# Mutations in a nanobody against a mycobacterial NTF2 family protein

Target, a nuclear transport factor 2 (NTF2) family protein from Mycobacteroides abscessus: MAALVPPLLASCAPRLSPEEEVRRDFDKRVEAYNAGDLARYNSFLCPSFISAINNSGLNTEPEKNLKDGLAAKGKLVVAGFDQVNISGDTATANVLLEYEKISTDVSYHPVMMTFKRANGTWKQCQI

Starting nanobody, numbered sequentially: QVKLEESGGGLVQAGRSLRLSCAASEHTFSLFAMGWFRQAPGKERESVAVISSSGSKTSYADSVKGRFTISRDNAKKTLYLQMNSLKPEDTAVYYCAALDDFSFDVESWGQGTQVTVSS

In silico complex, binder last:
């Protein structure tokens, strides 16, 4: 911890660009996934997306599925994050995700992810 | 290397059927949910159907419900889309995708196969 922090920092959060905010919030979502923290993970999703997943029947045991996925695949690793484009409250990014236990060579491809800003947080609203 | 390879696309008359396949090369296939997506010219890619890693749960876009059936064979590492009662509006490039079976983040895409439905 640097003792050289001036008093100004106590009153100001670092100003992040919208692109940096997208990365920050995605990293926090990955951290929540890796911690097995369902409630915190869901805070990075739009309510409409959570409702769609619940109504689909695809993930009826979300705590069990999260735990089982971590056990089988290992932790999620952000291996790439670039081409961030901001358009108002919508963002896209080119993201490469890998799993610790099952990634042994170049087998994953970056995918475009879409985010919507809501209440100061960049959230996933759709698949 | 892990690849998803779609096949079964082509030109078909409206009202007819087509079956798409997506072959995976990795033994970890059964750890992922899978989906079919499509992109028509000038439109954004949209979800068509998703199936859980075990195959026990499915979800469909409203536009294809009752006409399309997603299925998988984990022993053969193959995903299928049976497309019945095809309409010109179904014309698109169809992509298979592997998804995290908790988050539904897309982990990989196939190269796509063209489906063209003529009236």
């Amino acid at each position: 911890m640097a003792a050289l922090v001036p008093p100004l920092l106590a009153s100001c959060a670092p100003r992040l660009s919208p692109e940096e905010e997208v990365r920050r919030d995605f990293d926090k979502r990955v951290e929540a996934y890796n911690a097995g923290d369902l409630a915190r993970y869901n805070s990075f999703l739009c309510p409409s997306f959570i409702s769609a997943i619940n109504n689909s029947g695809l993930n009826t045991e979300p705590e069990k599925n999260l735990k089982d996925g971590l056990a089988a695949k290992g932790k999620l690793v952000v291996a790439g994050f670039d081409q961030v484009n901001i358009s108002g409250d919508t963002a896209t990014a080119n993201v490469l995700l890998e799993y610790e236990k099952i990634s042994t060579d170049v087998s994953y491809h970056p995918v475009m992810m879409t985010f919507k800003r809501a209440n100061g947080t960049w959230k996933q609203c759709q698949i | 290397q892990v690849k998803l390879e779609e096949s079964g696309g082509g030109l078909v008359q409206a009202g007819r059927s087509l079956r798409l396949s997506c072959a995976a090369s990795e033994h970890t296939f059964s750890l992922f949910a899978m989906g079919w997506f499509r992109q028509a010219p000038g439109k954004e890619r949209e979800s068509v159907a998703v199936i859980s890693s075990s195959g026990s749960k499915t979800s469909y876009a409203d536009s294809v419900k009752g006409r399309f059936t997603i299925s998988r064979d984990n022993a053969k590492k193959t995903l299928y889309l049976q497309m019945n009662s095809l309409k010109p509006e179904d014309t698109a490039v169809y992509y298979c995708a592997a998804l995290d079976d908790f988050s539904f983040d897309v982990e990989s895409w196939g190269q796509g196969t063209q489906v063209t439905v003529s009236s």

The binder's CDR3 loop supplies much of the starting interface. Its F102 and F104 meet a largely hydrophobic surface that includes target Y33, Y41 and I53, while its D100 and D105 form salt bridges with target K73 and R29, respectively. CDR1 rests against target K73, Y99 and I102, and CDR2 against target L58.

All structures and outcomes here are computed, and none has been checked by experiment. Each design is made from, and compared with, the best one so far, called the parent.

## S52L, S59P and D100S

The predicted affinity with S52L, S59P and D100S falls far short of the parent's. No reliable binding pose emerges. Serine cannot keep D100's salt bridge to target K73, a plausible cost, though the two mutations beside target L58 may also contribute.

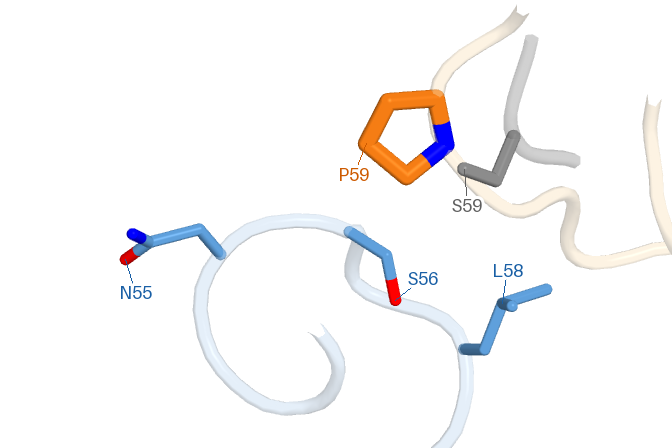
S59P overlaid on the parent's pose near target S56 and L58, with the old side chain gray, the new one orange and target residues blue. These views use one predicted model apiece and draw its polar contacts as dashes; some don't hold up in repeat predictions, and the text doesn't count them.

## S103F

The binder carrying S103F is predicted to bind far less well than the parent. The serine only grazes target Y41 and F49, and the mutant cannot be placed with confidence. There is probably too little room for a phenyl ring.

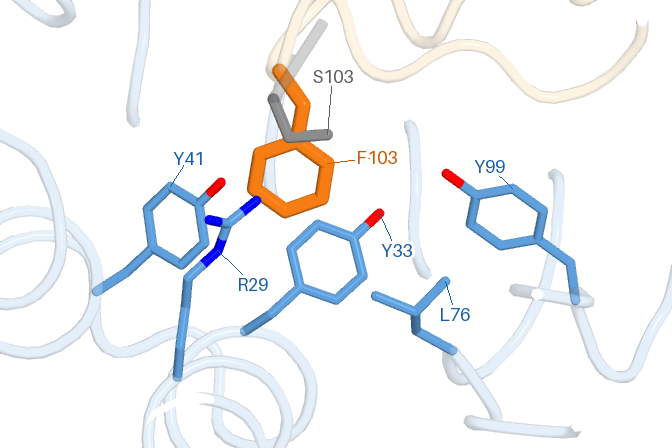
S103F with target R29, Y33, Y41, L76 and Y99.

## D101L, F102G and E107D

As a result of D101L, F102G and E107D, predicted affinity increases, and this design becomes the parent. Position 101 trades a salt bridge with target K73 for packing against target N65. G102 gives up the ring's broad contact with target Y33, Y41 and their neighbors, and the shorter D107 loses the hydrogen bond to target Y99.

Binder S103 now nestles against target Y33 and Y41, binder K57 pairs with target E61, and binder Q1 reaches target L96 and H109. A flexible glycine may let the loop settle differently, but no one mutation can be credited.

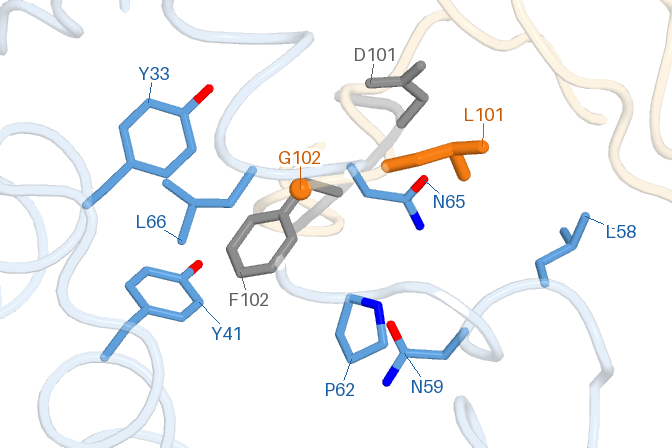
F102G and D101L with target Y33, Y41, N65 and L66.

## G102T, F104L and D105R

Combining G102T, F104L and D105R severely hurts predicted binding, leaving no dependable pose. Arginine puts a positive charge where D105 paired with target R29, so repulsion is one possible cause. Leucine also removes the ring that lay against target F49 and I53.

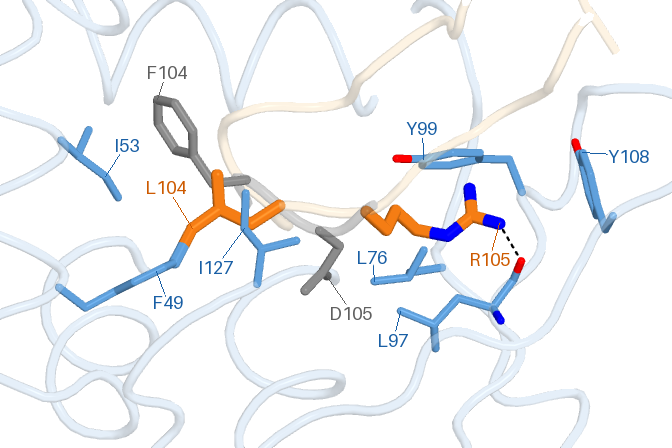
D105R and F104L with target F49, I53, L97 and Y99.

## S103I, F104L and D105E

The CDR3 mutations S103I, F104L and D105E greatly weaken modelled binding. I103 adds contacts with target R29 and L76, and E105 keeps the salt bridge to target R29. L104 retains target F49 but loses target I53 and N59, while CDR1 loses some of its hold on target K73 and I102. These losses may outweigh the gains.

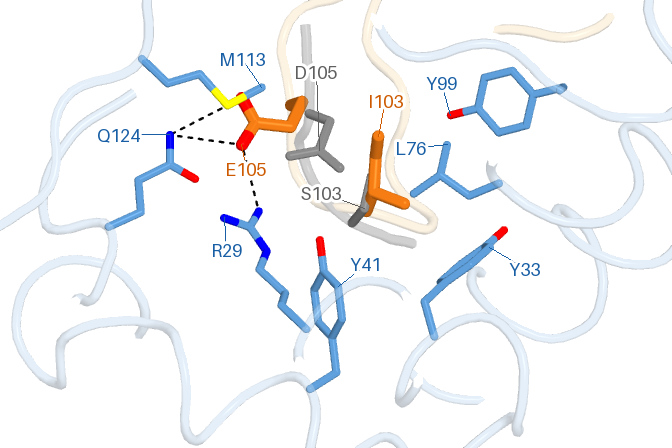
S103I and D105E with target R29, Y41, L76 and Q124.

## F32Y, V50M and F104D

The computed affinity conferred by F32Y, V50M and F104D trails the parent's by a wide margin. The pose is uncertain. Placing a carboxylate against the nonpolar target F49 and I53 is likely to be costly, although the other mutations may share the blame.

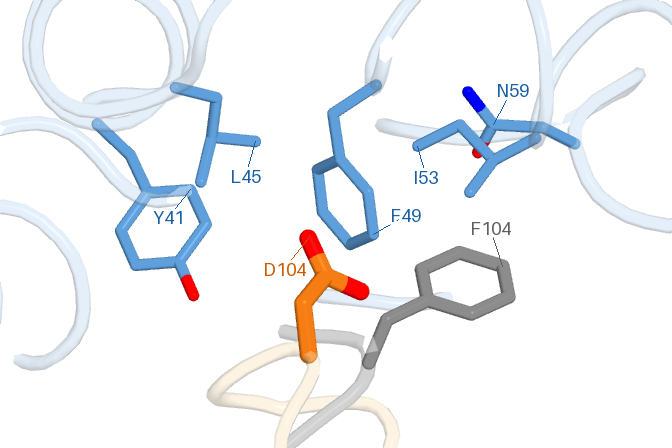
F104D overlaid on the parent's pose near target F49, I53 and N59.

## L31I, G102E and F104L

With L31I, G102E and F104L, the binder greatly underperforms the parent in predicted binding. It finds no convincing position on the target. Glutamate adds bulk and charge near target Y33 and L66, and the other mutations reshape side chains that were already in contact, so any of the three could be responsible.

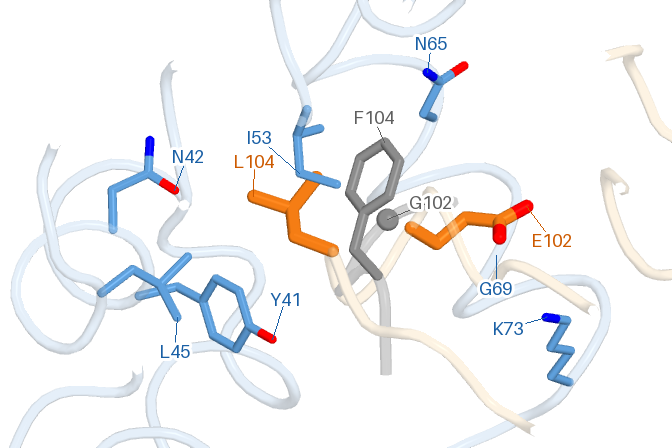
F104L and G102E with target Y41, I53, N65 and K73.

## F32Y

With F32Y alone, predicted affinity decreases. Phenylalanine touches target K73, Y99 and I102, whereas tyrosine keeps only K73. Binder L31 also loses target I102, and CDR2 loses contacts with target L58 and E61. The added hydroxyl appears to nudge the binder out of place.

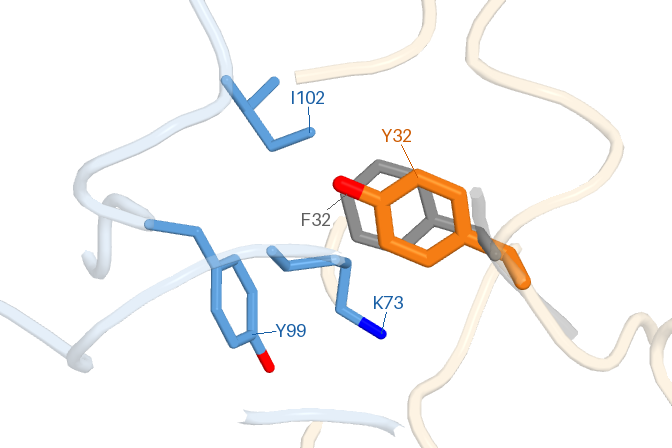
F32Y with target K73, Y99 and I102.

## L31S, K57S and D100L

Introducing L31S, K57S and D100L badly hurts expected binding, and no trustworthy pose results. The new side chains cannot form the parent's salt bridges from K57 to target E61 and from D100 to target K73. Serine also offers target I102 less nonpolar surface than L31 does. These costs may add up.

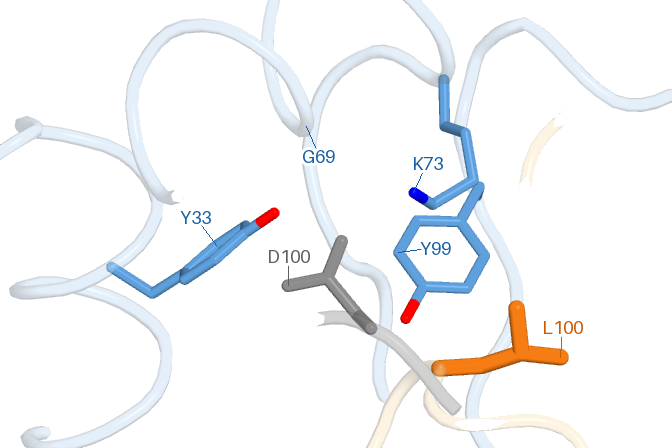
D100L overlaid on the parent's pose near target Y33, K73 and Y99.

## F32L, L101F and S103G

Spanning CDR1 and CDR3, F32L, L101F and S103G sharply weaken predicted binding. The complex is too uncertain to assign contacts. The design removes the ring beside target Y99, adds one beside target N65 and drops the serine side chain at target Y33 and Y41; their effects cannot be separated.

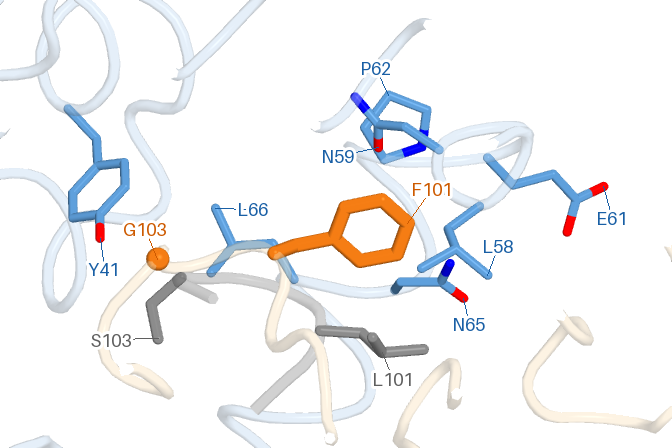
L101F and S103G with target Y41, L58 and N65.

## S59T, D100S and F104L

The modelled affinity with S59T, D100S and F104L lies far below the parent's, with no well-defined pose. Losing both the charge that pairs with target K73 and the ring against target F49 and I53 is a plausible explanation.

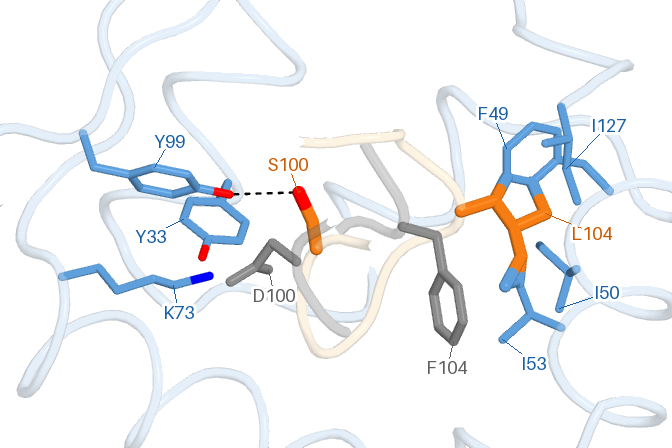
F104L and D100S with target Y33, F49, I53 and K73.

## L31K, T58S and S103P

The design bearing L31K, T58S and S103P is expected to bind far more weakly than the parent. Its placement is unresolved. Lysine brings a like charge toward target K73, and proline constrains a stretch of backbone that hydrogen-bonds to target Y41. Either could disrupt the interface.

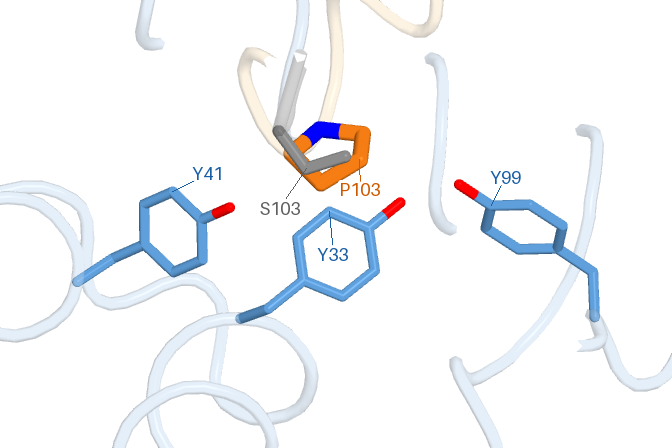
S103P with target Y33, Y41 and Y99.

## L101M

As a result of L101M, computed affinity drops. Methionine still meets target N65 and also reaches target L58, while binder V50 gains target S56. However, binder S59 stops packing against target L58, as does binder D100 against target K73. The longer side chain may unsettle its neighbors.

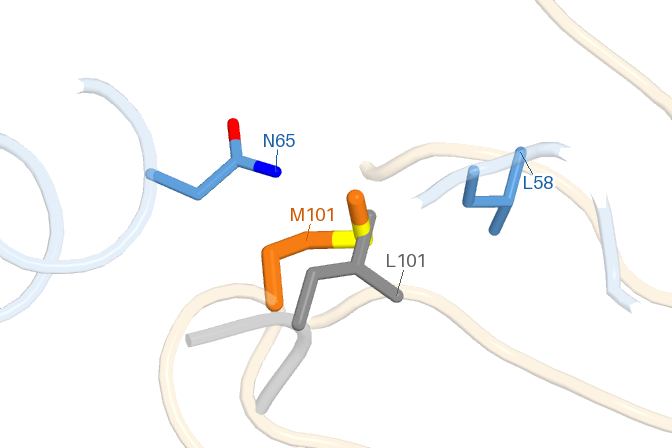
L101M with target L58 and N65.

## L31T

The L31T mutation greatly hurts predicted binding. Leucine lies against target K73 and I102, with a backbone hydrogen bond to that lysine, while threonine yields no credible pose. A shorter, more polar, β-branched side chain probably covers this patch poorly.

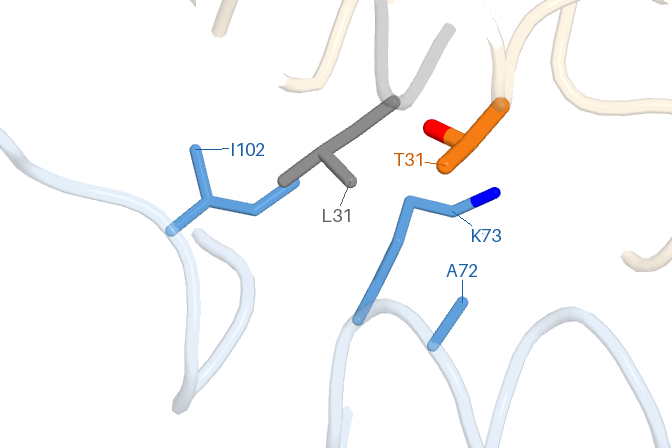
L31T with target A72, K73 and I102.

## V50T, S59A and D105M

In CDR2 and CDR3, V50T, S59A and D105M strengthen predicted binding, and all three pass into the new parent. M105 gives up the salt bridge to target R29 but packs against target F26, R29, L97 and M113, suggesting that this mostly nonpolar pocket suits a flexible hydrophobic chain. A59 replaces a hydrogen bond to the backbone of target S56 with packing, and T50 stays against target L58.

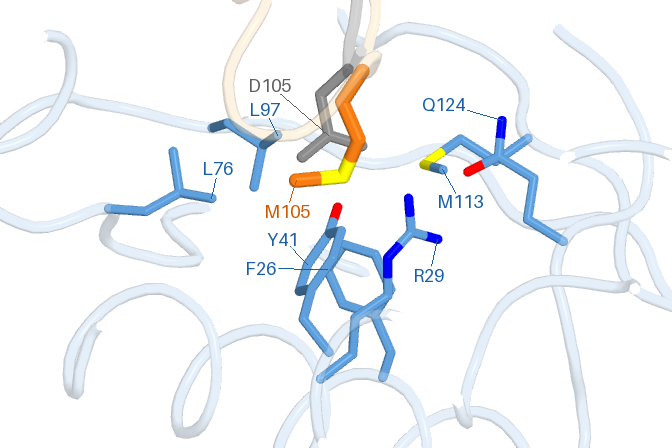
D105M with target F26, R29, L97 and M113.

## T50V

The predicted affinity conferred by the reversion T50V exceeds the parent's, so it is carried forward. Both side chains touch target L58, and binder W109 loses contact with target I127, so the contacts alone do not explain the gain. A methyl group presumably suits the target leucine better than a hydroxyl does. This points to S59A, D105M or both as the source of the previous improvement.

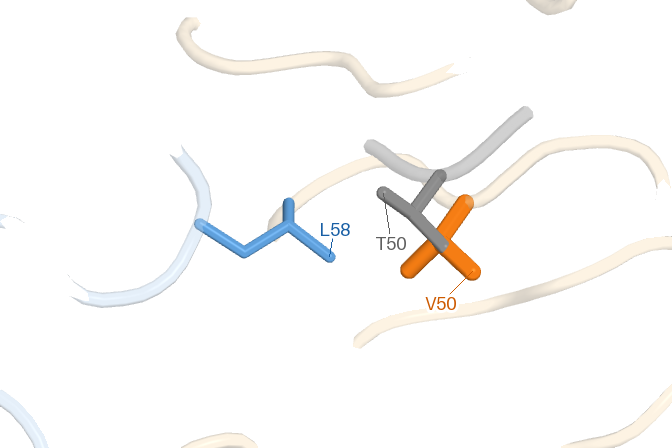
T50V with target L58.

## K57M, L101I and G102L

With K57M, L101I and G102L, expected affinity falls steeply, and the pose becomes unreliable. Methionine cannot reproduce K57's polar links to target T60 and E61, and leucine at 102 may crowd the loop near target N65 and L66.

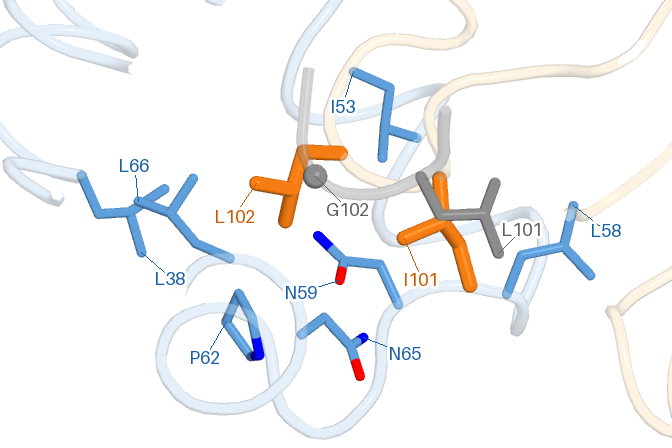
G102L and L101I with target L38, P62, N65 and L66.

## The resulting binder: S59A, D101L, F102G, D105M and E107D

The best design comes from the T50V reversion and is predicted to bind far better than the starting nanobody, with a confidently modelled interface.

Its sequence: QVKLEESGGGLVQAGRSLRLSCAASEHTFSLFAMGWFRQAPGKERESVAVISSSGSKTAYADSVKGRFTISRDNAKKTLYLQMNSLKPEDTAVYYCAALDLGSFMVDSWGQGTQVTVSS

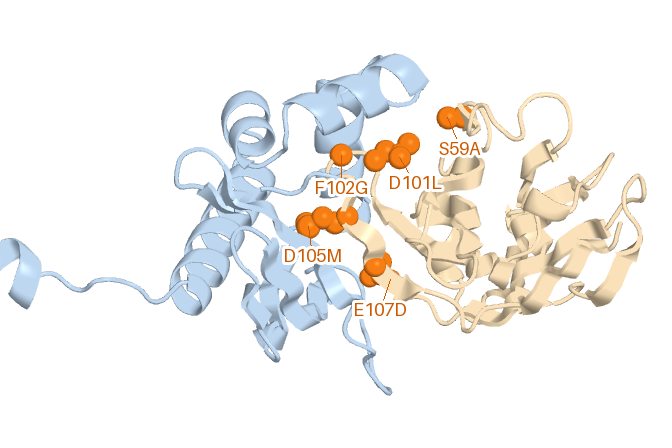
The final complex, with the target pale blue, the binder pale orange and side chains that differ from the start as orange spheres.

## What this target wants

The predictions favor a largely hydrophobic CDR3: leucine at 101 against target N65, phenylalanine at 104 against target F49 and I53, and methionine at 105 against target F26, L97 and M113. Between them they favor small residues, G102 and S103. Aspartate at 100 and lysine at 57 supply charge partners for target K73 and E61. Every design replacing binder K57, D100, G102 or F104 fares far worse, though always alongside other mutations.

Outside CDR3, the predictions favor L31 and F32 against target K73 and I102, and the small nonpolar V50 and A59 against target L58. Single mutations give the clearest guidance on what to avoid: a bulky ring at binder position 103, methionine at 101, and the hydroxyl-bearing replacements L31T, F32Y and V50T.